Designing a minibinder for a peptidoglycan recognition protein

The starting design is a helical minibinder of 78 residues, modelled against a peptidoglycan recognition protein family domain-containing protein from a Desulfobacteraceae bacterium. All structures and binding effects here are computed predictions, not experimental findings.

Target sequence: MKEIKKIILHCSDSDFGSVSVIDEWHKNRGWDGIGYHYVITNGVQESCRPYKGSNDGIIQEGRNIEKQGAHVRGHNSDSIGICLIGKHHFTGKQMFDALPTLLNVLLSSYKLTPDNIFGHNEFNPEKTCPNFNVNDLRNLLKGMTNDIPGKSV

Starting binder: MDEEEELLEELFNLDPDATPKETLAAIAEILEKFGYTKSLKVVRAAASSDDEGSEQSVNSAFFRIQDELYREMKEKQQ

Predicted starting complex, target first:
């Protein structure tokens, strides 16, 4: 029986990606496909494709949420894995819209608080993933309201 | 209401190929255009803090800017 206790954030360390691309990468490494439960796209979902705004900030479902992920050794059994497509930069749609929206939904659905959100590097200090300070994100979510103008649901 | 939607639309459509410095400058222009002076101070502090700032520092600034922006939006509604 899996009880979700935390959310762990990752980046793809690539300039493109999607659930389909990551699933192929993980299978090519000999794994059972994508280890993340969600992917947030950046507008370039496949290699050698131009940026498209309609493909930016899209929340894609990866591994079934009822299944154990494969994203952080020792922490997969009780966590949701979210991967932002990106390496050095993340888009406005990812950071101002998709990520906060997804996190607010998951916190509510699993009765979690912002203190249950972590970056990969908080468990593996030698890594920089997800390439942002998750404490700043936790602070944002603690102060955030349900009334996000224009797109609140 | 319509102005807040326009503000968010501009923040959603930031140039994904811009450098960190260009991105912070674009956010500052947007916030100034819509009159968010407290949030503008947060952006300017981020722009001046390191100059050659790591991508991690700029990526993290998005959250601090957002935190102040939502607070400032609520103040303007009162």
């Amino acid at each position: 029986m899996k009880e979700i206790k935390k959310i762990i954030l990752h980046c793809s360390d690539s300039d493109f990606g999607s659930v389909s691309v990551i699933d192929e990468w993980h299978k090519n490494r000999g794994w059972d496909g994508i280890g993340y439960h969600y992917v947030i796209t950046n507008g370039v979902q496949e290699s050698c494709r131009p940026y498209k705004g309609s493909n930016d900030g899209i929340i894609q479902e990866g591994r079934n949420i009822e299944k154990q992920g494969a994203h952080v050794r020792g922490h997969n059994s009780d966590s949701i894995g979210i991967c932002l497509i990106g390496k050095h930069h993340f888009t406005g749609k990812q950071m101002f819209d998709a990520l906060p929206t997804l996190l607010n939904v998951l916190l509510s659905s699993y009765k979690l608080t912002p203190d249950n959100i972590f970056g990969h590097n908080e468990f593996n200090p030698e890594k920089t993933c997800p390439n942002f300070n998750v404490n700043d994100l936790r602070n944002l979510l603690k102060g955030m309201t349900n009334d996000i103008p224009g797109k609140s649901v | 209401m319509d102005e807040e939607e326009e503000l968010l639309e501009e923040l959603f459509n930031l140039d994904p190929d811009a450098t960190p410095k260009e991105t912070l400058a674009a956010i500052a222009e947007i916030l100034e255009k819509f009159g968010y002076t407290k949030s503008l101070k947060v952006v300017r502090a981020a722009a001046s803090s390191d100059d050659e700032g790591s991508e991690q520092s700029v990526n993290s600034a998005f959250f601090r800017i957002q935190d102040e922006l939502y607070r400032e939006m609520k103040e303007k509604q009162q």

The binder lays its fourth helix across target residues that include Met95, Phe96, Leu99, Phe132, Leu137 and Leu140, with polar contacts around this hydrophobic patch. Its first helix sits by the target's Lys93, Phe96 and Asp97. Every mutation is made in the binder, on the current lead, which is initially the starting design.

1. Binder Phe63 nestles among the target's Met95, Leu99, Phe132, Asp136, Leu137 and Leu140, while Met73 has no steady contact. What does F63Y+M73W do? Result: The design is a far poorer predicted binder and cannot be placed reliably on the target. The added hydroxyl may suit the hydrophobic pocket badly, but the tryptophan could also be responsible.

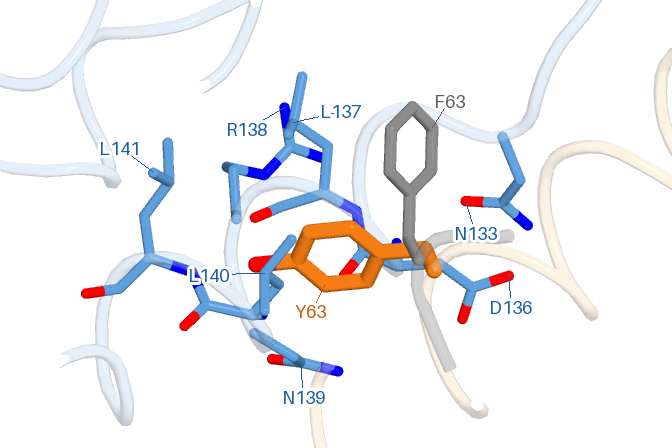
F63Y overlaid on the lead's pose near target Asp136, Leu137 and Leu140, with the old side chain gray, the new one orange and target residues blue. In every panel, a dashed line is a polar contact in that particular model; the text follows the consensus of the predictions, so the two can differ.

2. Binder Ala18, in a loop, grazes the target's His89, and Phe63 occupies the pocket. How does A18S+F63L fare? Result: It is a poorer predicted binder. Ser18 still only grazes His89, and Leu63 no longer reaches target Leu99 or Leu140. Binder Tyr70 leaves Leu140 for Gly143 and a hydrogen bond to Asp147. Leucine may underfill the pocket, though its effect is not isolated.

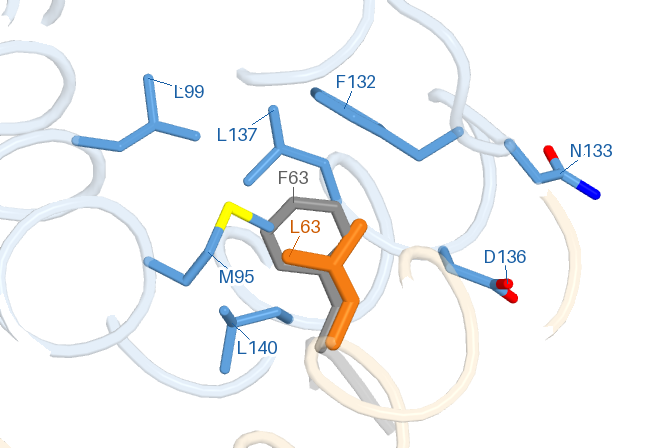
F63L with target Met95, Leu99, Phe132 and Leu140.

3. Binder Pro16 rests against the target's Tyr51, away from Phe63 and its pocket. What follows from P16N+F63A? Result: A far poorer predicted binder emerges, with no dependable placement. Alanine probably leaves the pocket largely empty, and losing proline may also loosen the loop.

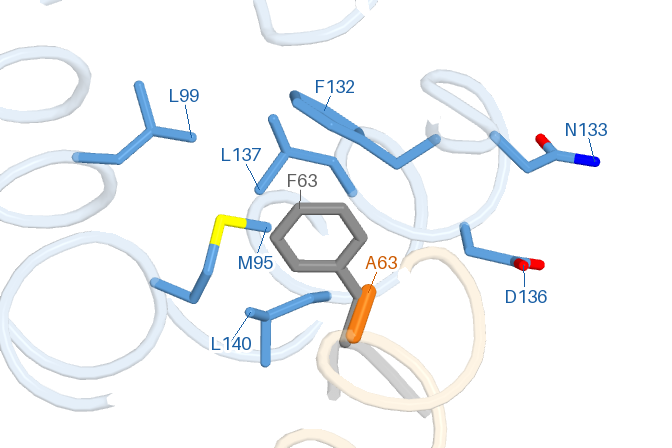
F63A with target Met95, Leu99, Phe132 and Leu137.

4. Binder Asn13 brushes the target's Lys93, and Phe63 lies between target Met95 and Leu137. What about N13D+F63H? Result: This is a far poorer predicted binder whose position is uncertain. Histidine keeps a flat ring but is smaller and more polar, plausibly a mismatch here. The aspartate's share is unknown.

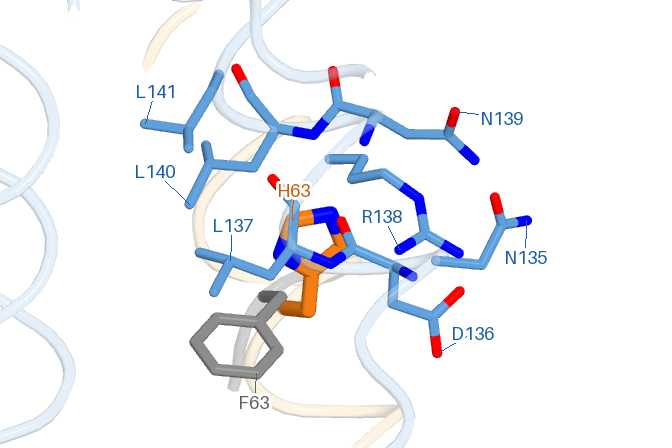
F63H overlaid on the lead's pose near target Asp136, Leu137 and Leu140.

5. Binder Asn59 hydrogen-bonds to the backbone of target His88 and Asn131 and touches Phe90, while Tyr70 lies against target Leu140 and Met144. What is the effect of N59A+Y70V? Result: The pair gives a poorer predicted binder. Ala59 keeps the Phe90 contact but loses the hydrogen bonds, and Val70 only skims the surface. Either loss could explain the outcome.

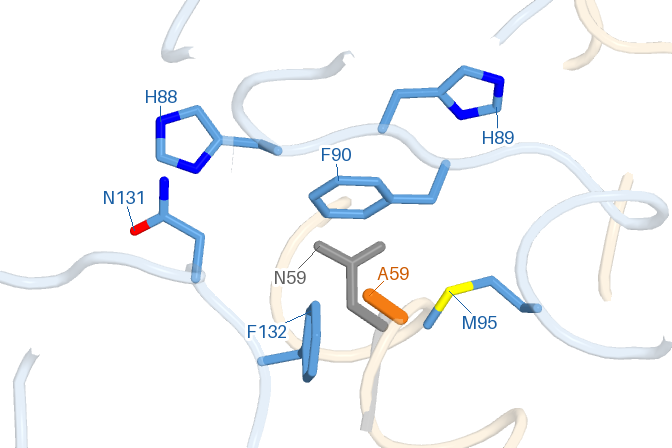
N59A with target His88, Phe90 and Asn131.

6. Binder Ile27, in the second helix, just reaches the target's Phe96, and Phe63 sits in the pocket. How does I27L+F63Y compare? Result: The design is a far poorer predicted binder, with no trustworthy arrangement on the target. Tyrosine is again a suspect, but reshaping residue 27 could disturb the binder's own core.

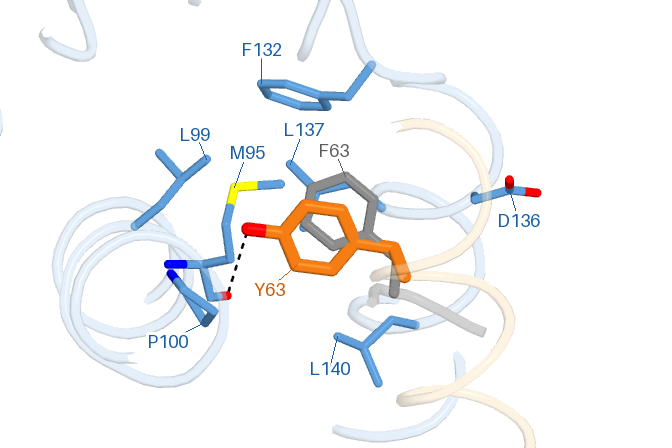
F63Y with target Met95, Leu99, Phe132 and Leu140.

7. The ring of binder Phe63 meets target Met95, Leu99 and their neighbors. What does F63Y do alone? Result: It makes a poorer predicted binder. Tyr63 loses Leu99 and hydrogen-bonds to the Met95 backbone, while binder Gln66 shifts its own bond from Met95 to Phe96. The hydroxyl seems to displace an existing interaction. The larger drops in designs 1 and 6 suggest that the accompanying mutations added to the cost.

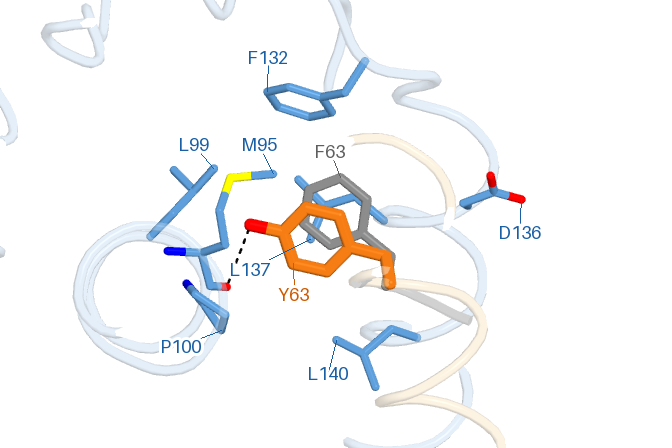
F63Y with target Met95, Leu99 and Pro100.

8. Binder Gln66 hydrogen-bonds to the target's Met95 backbone and touches Phe96 and Leu140. How does Q66M perform? Result: This design is a poorer predicted binder. Met66 retains the Phe96 and Leu140 contacts but cannot donate the hydrogen bond, which apparently matters more here than extra hydrophobicity.

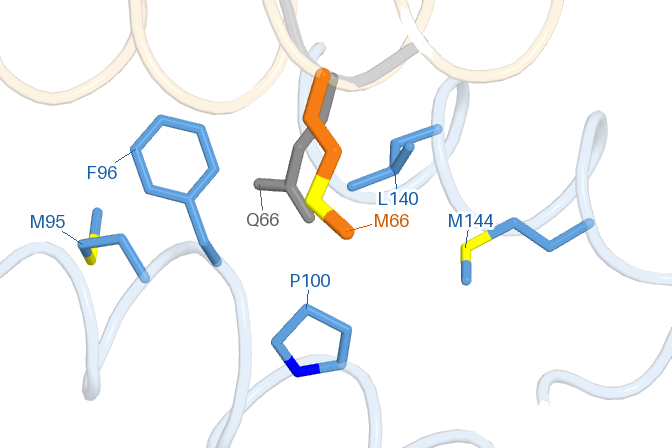
Q66M with target Met95, Phe96 and Leu140.

9. Binder Phe12 lies against the target's Lys93, Phe96 and Asp97, with a backbone-to-backbone hydrogen bond to Lys93. What happens with F12R? Result: The design is a better predicted binder and becomes the current lead. Arg12 keeps the backbone bond and the Asp97 contact, and binder Leu14 now meets Phe96, although Phe63 and Tyr70 lose target Leu140. A positive charge probably suits the acidic neighbor, even though no salt bridge appears.

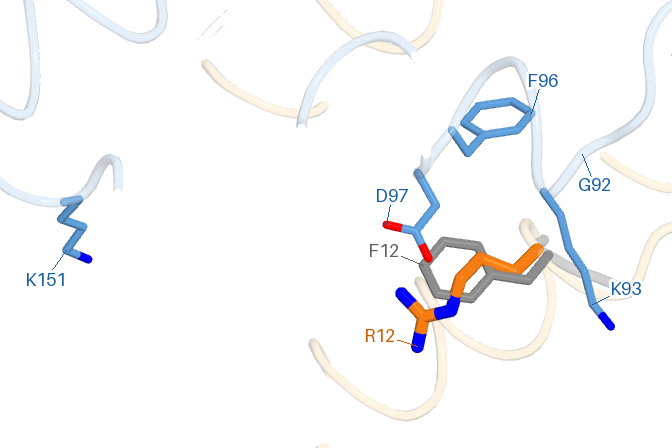
F12R with target Lys93, Phe96 and Asp97.

10. Binder Phe63 now contacts target Met95, Leu99, Phe132, Asp136 and Leu137. Where does F63N leave the design? Result: It is a far poorer predicted binder, and its placement is unreliable. A small polar amide likely fills too little space and is costly to bury among hydrophobic side chains.

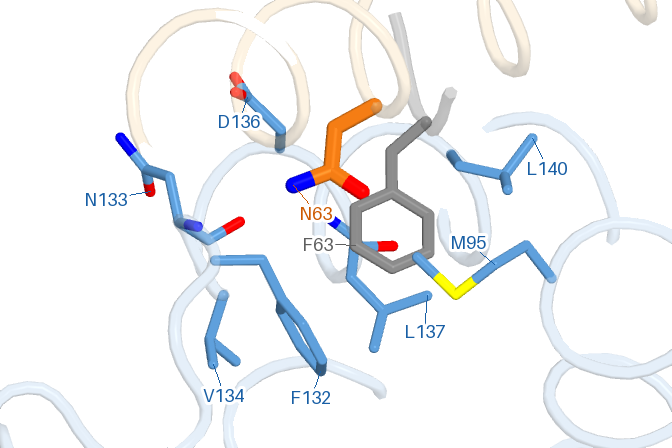
F63N overlaid on the lead's pose near target Met95, Phe132 and Leu137.

11. Binder Leu11 leans on the target's Phe96. What does L11M change? Result: The mutation yields a poorer predicted binder. Met11 touches the same residue, so the contacts do not explain the difference. Methionine's greater flexibility is one possibility.

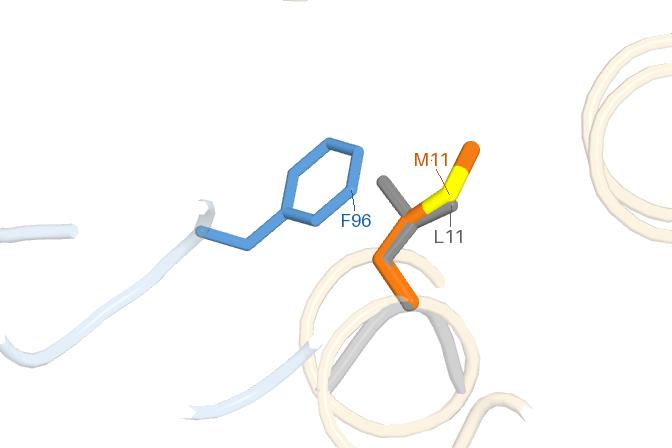
L11M with target Phe96.

12. Binder Pro20 grazes the target's His89, and in the current lead Glu55 hydrogen-bonds to target His88 and Asn131. How does P20A+E55I fare? Result: A poorer predicted binder results. Ala20 has no steady contact, and Ile55 touches His88 without either hydrogen bond. Losing polar partners is a plausible cause, but the loop mutation may contribute.

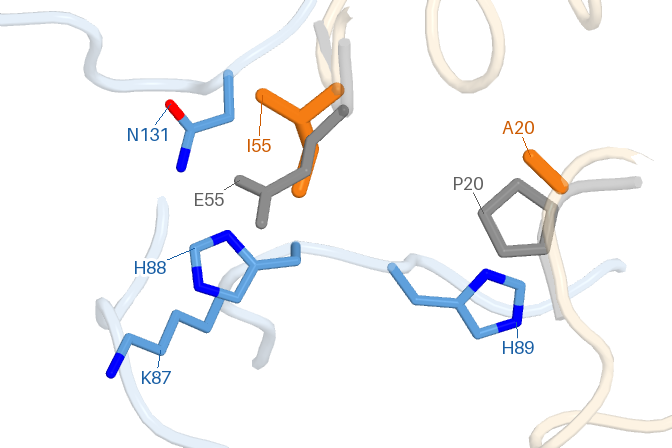
E55I and P20A with target His88, His89 and Asn131.

13. Binder Phe63 has mostly hydrophobic target neighbors, along with Asp136. What is the effect of F63E? Result: This is a far poorer predicted binder, with no clear position on the target. Burying a negative charge beside an aspartate is probably unfavorable.

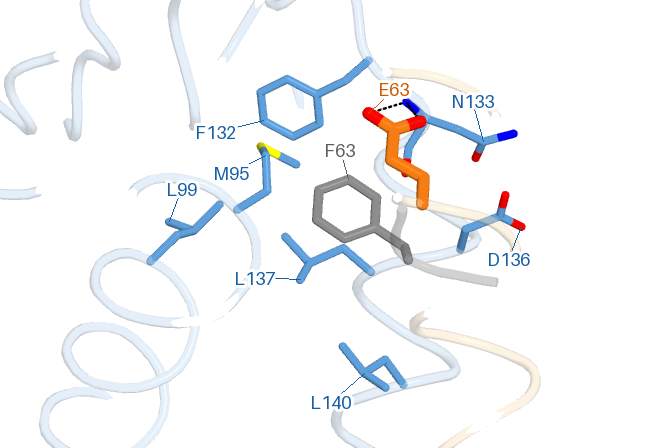
F63E with target Met95, Phe132, Asp136 and Leu137.

14. Binder Phe63 reaches target Leu99 as well as Met95, Phe132, Asp136 and Leu137. What about F63M? Result: Methionine gives a far poorer predicted binder. It keeps the other pocket contacts but misses Leu99, and a salt bridge from binder Lys74 to target Asp147 disappears. Hydrophobicity alone seems insufficient without the ring's breadth and rigidity.

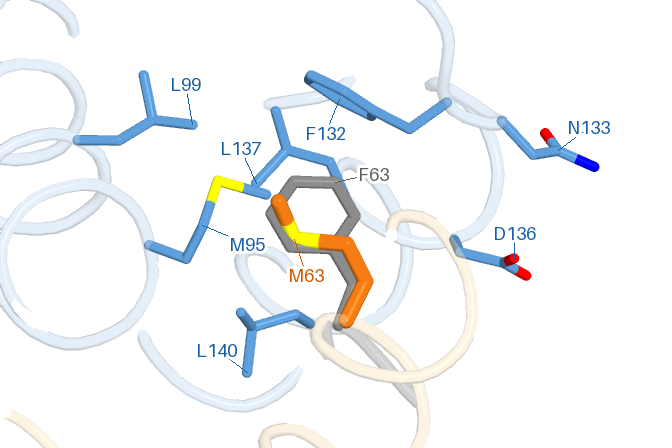
F63M with target Met95, Leu99, Phe132 and Leu137.

15. Binder Pro20 only brushes the target's His89, while Lys74 forms a salt bridge with target Asp147. What does P20G+K74R do? Result: The design is a better predicted binder and takes over as the current lead. Gly20 has no steady contact, Arg74 keeps the salt bridge, and binder Phe63 and Tyr70 regain target Leu140. Arginine's broad charged group may seat the helix better, or glycine may relax the loop. The two effects cannot be separated.

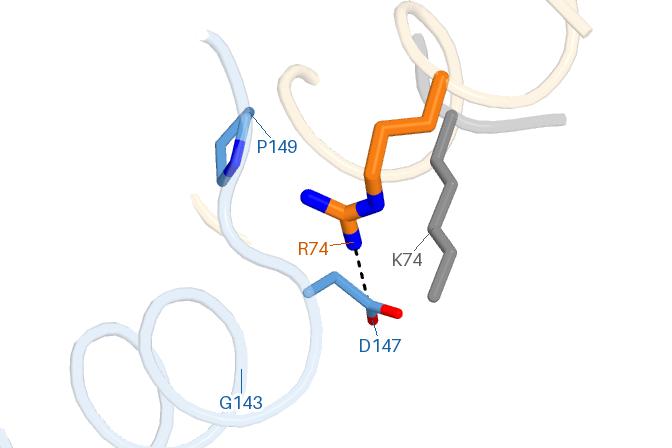
K74R with target Gly143, Asp147 and Pro149.

16. Binder Phe63 once more touches both Leu99 and Leu140 of the target. How does F63M fare in this setting? Result: Again it is a far poorer predicted binder. Met63 reaches neither leucine, and binder Ile27 and Ser60 lose their packing against target Phe96 and Asn133, respectively. The repeat supports the inference that this pocket prefers phenylalanine's shape.

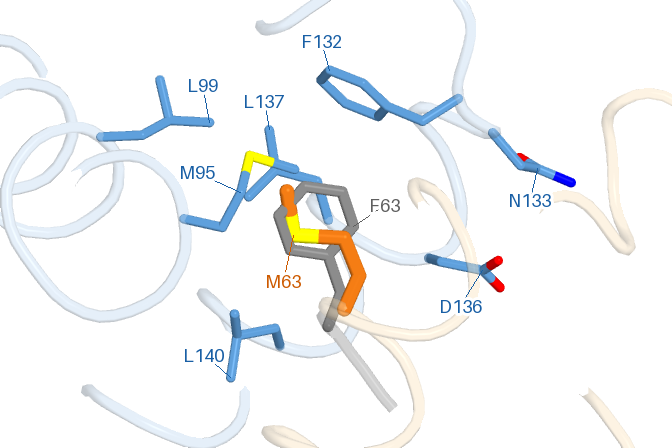
F63M with target Leu99, Phe132, Leu137 and Leu140.

17. Binder Glu55 now simply rests against the target's His88, and Phe62 against target Met95 and Phe96. What follows from E55H+F62I? Result: Together they make a better predicted binder, which becomes the current lead. His55 touches both His88 and His89, and Ile62 keeps phenylalanine's partners. Binder Thr19 gains target His89, and Asn59 gains target Phe132. A smaller residue at 62 may allow a closer fit, or histidine may suit this polar loop, but neither is tested alone.

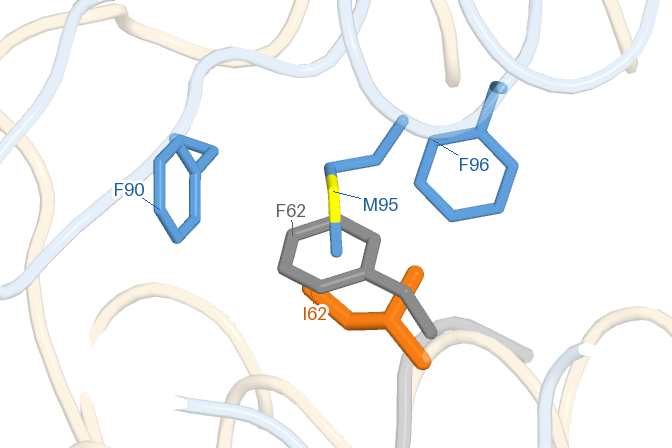
F62I with target Phe90, Met95 and Phe96.

18. Binder Glu32, in the second helix, has no steady contact with the target. What does E32K do? Result: The design is about as good a predicted binder as the current lead, which stays in place. Lys32 also makes no steady contact, probably why the charge reversal matters little. The contact between binder Thr19 and target His89 is lost.

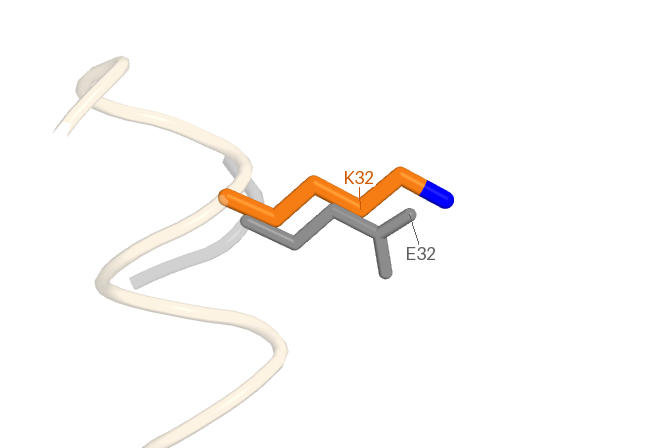
E32K, with no target residue close enough to be drawn.

The best design overall is design 17, carrying F12R+P20G+E55H+F62I+K74R. It is a far better predicted binder than the start, and its interface is modelled with confidence.

Final binder: MDEEEELLEELRNLDPDATGKETLAAIAEILEKFGYTKSLKVVRAAASSDDEGSHQSVNSAIFRIQDELYREMREKQQ

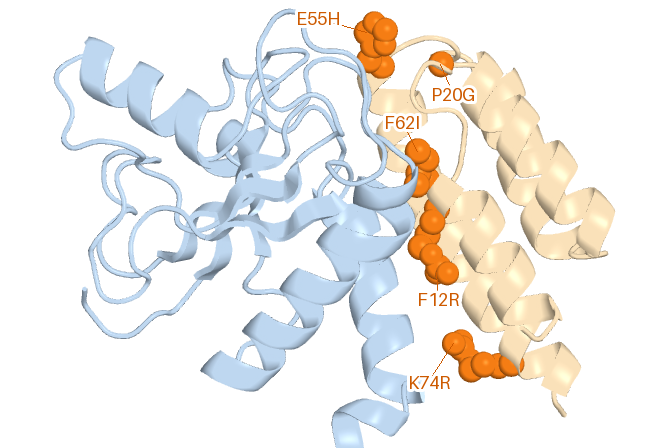
The final complex, with the target pale blue, the binder pale orange and side chains that differ from the start as orange spheres.

Above all, the predictions favor phenylalanine at binder position 63, in the pocket formed by target Met95, Leu99, Phe132, Leu137 and Leu140. Every replacement that could be placed reliably lost contact with Leu99. Around this anchor, they favor side chains that hydrogen-bond to the target's backbone: Gln66 to Met95 and, on less direct evidence, Asn59 to His88 and Asn131. Binder Leu11 and Ile62 cover target Phe96, and the large ring of Tyr70 covers Leu140 and Met144.

At the edges, the favored design sets positive charges by the target's aspartates, with Arg12 at Asp97, Arg64 at Asp136 and Arg74 at Asp147, and places His55 against target His88 and His89. Of these, only Arg12 is tested alone, and the gains involving Gly20, His55, Ile62 and Arg74 belong to pairs of mutations. The predictions argue against small, polar, charged or flexible residues at 63, against methionine at 11 or 66, and against trading the interface's hydrogen bonds for purely hydrophobic contact.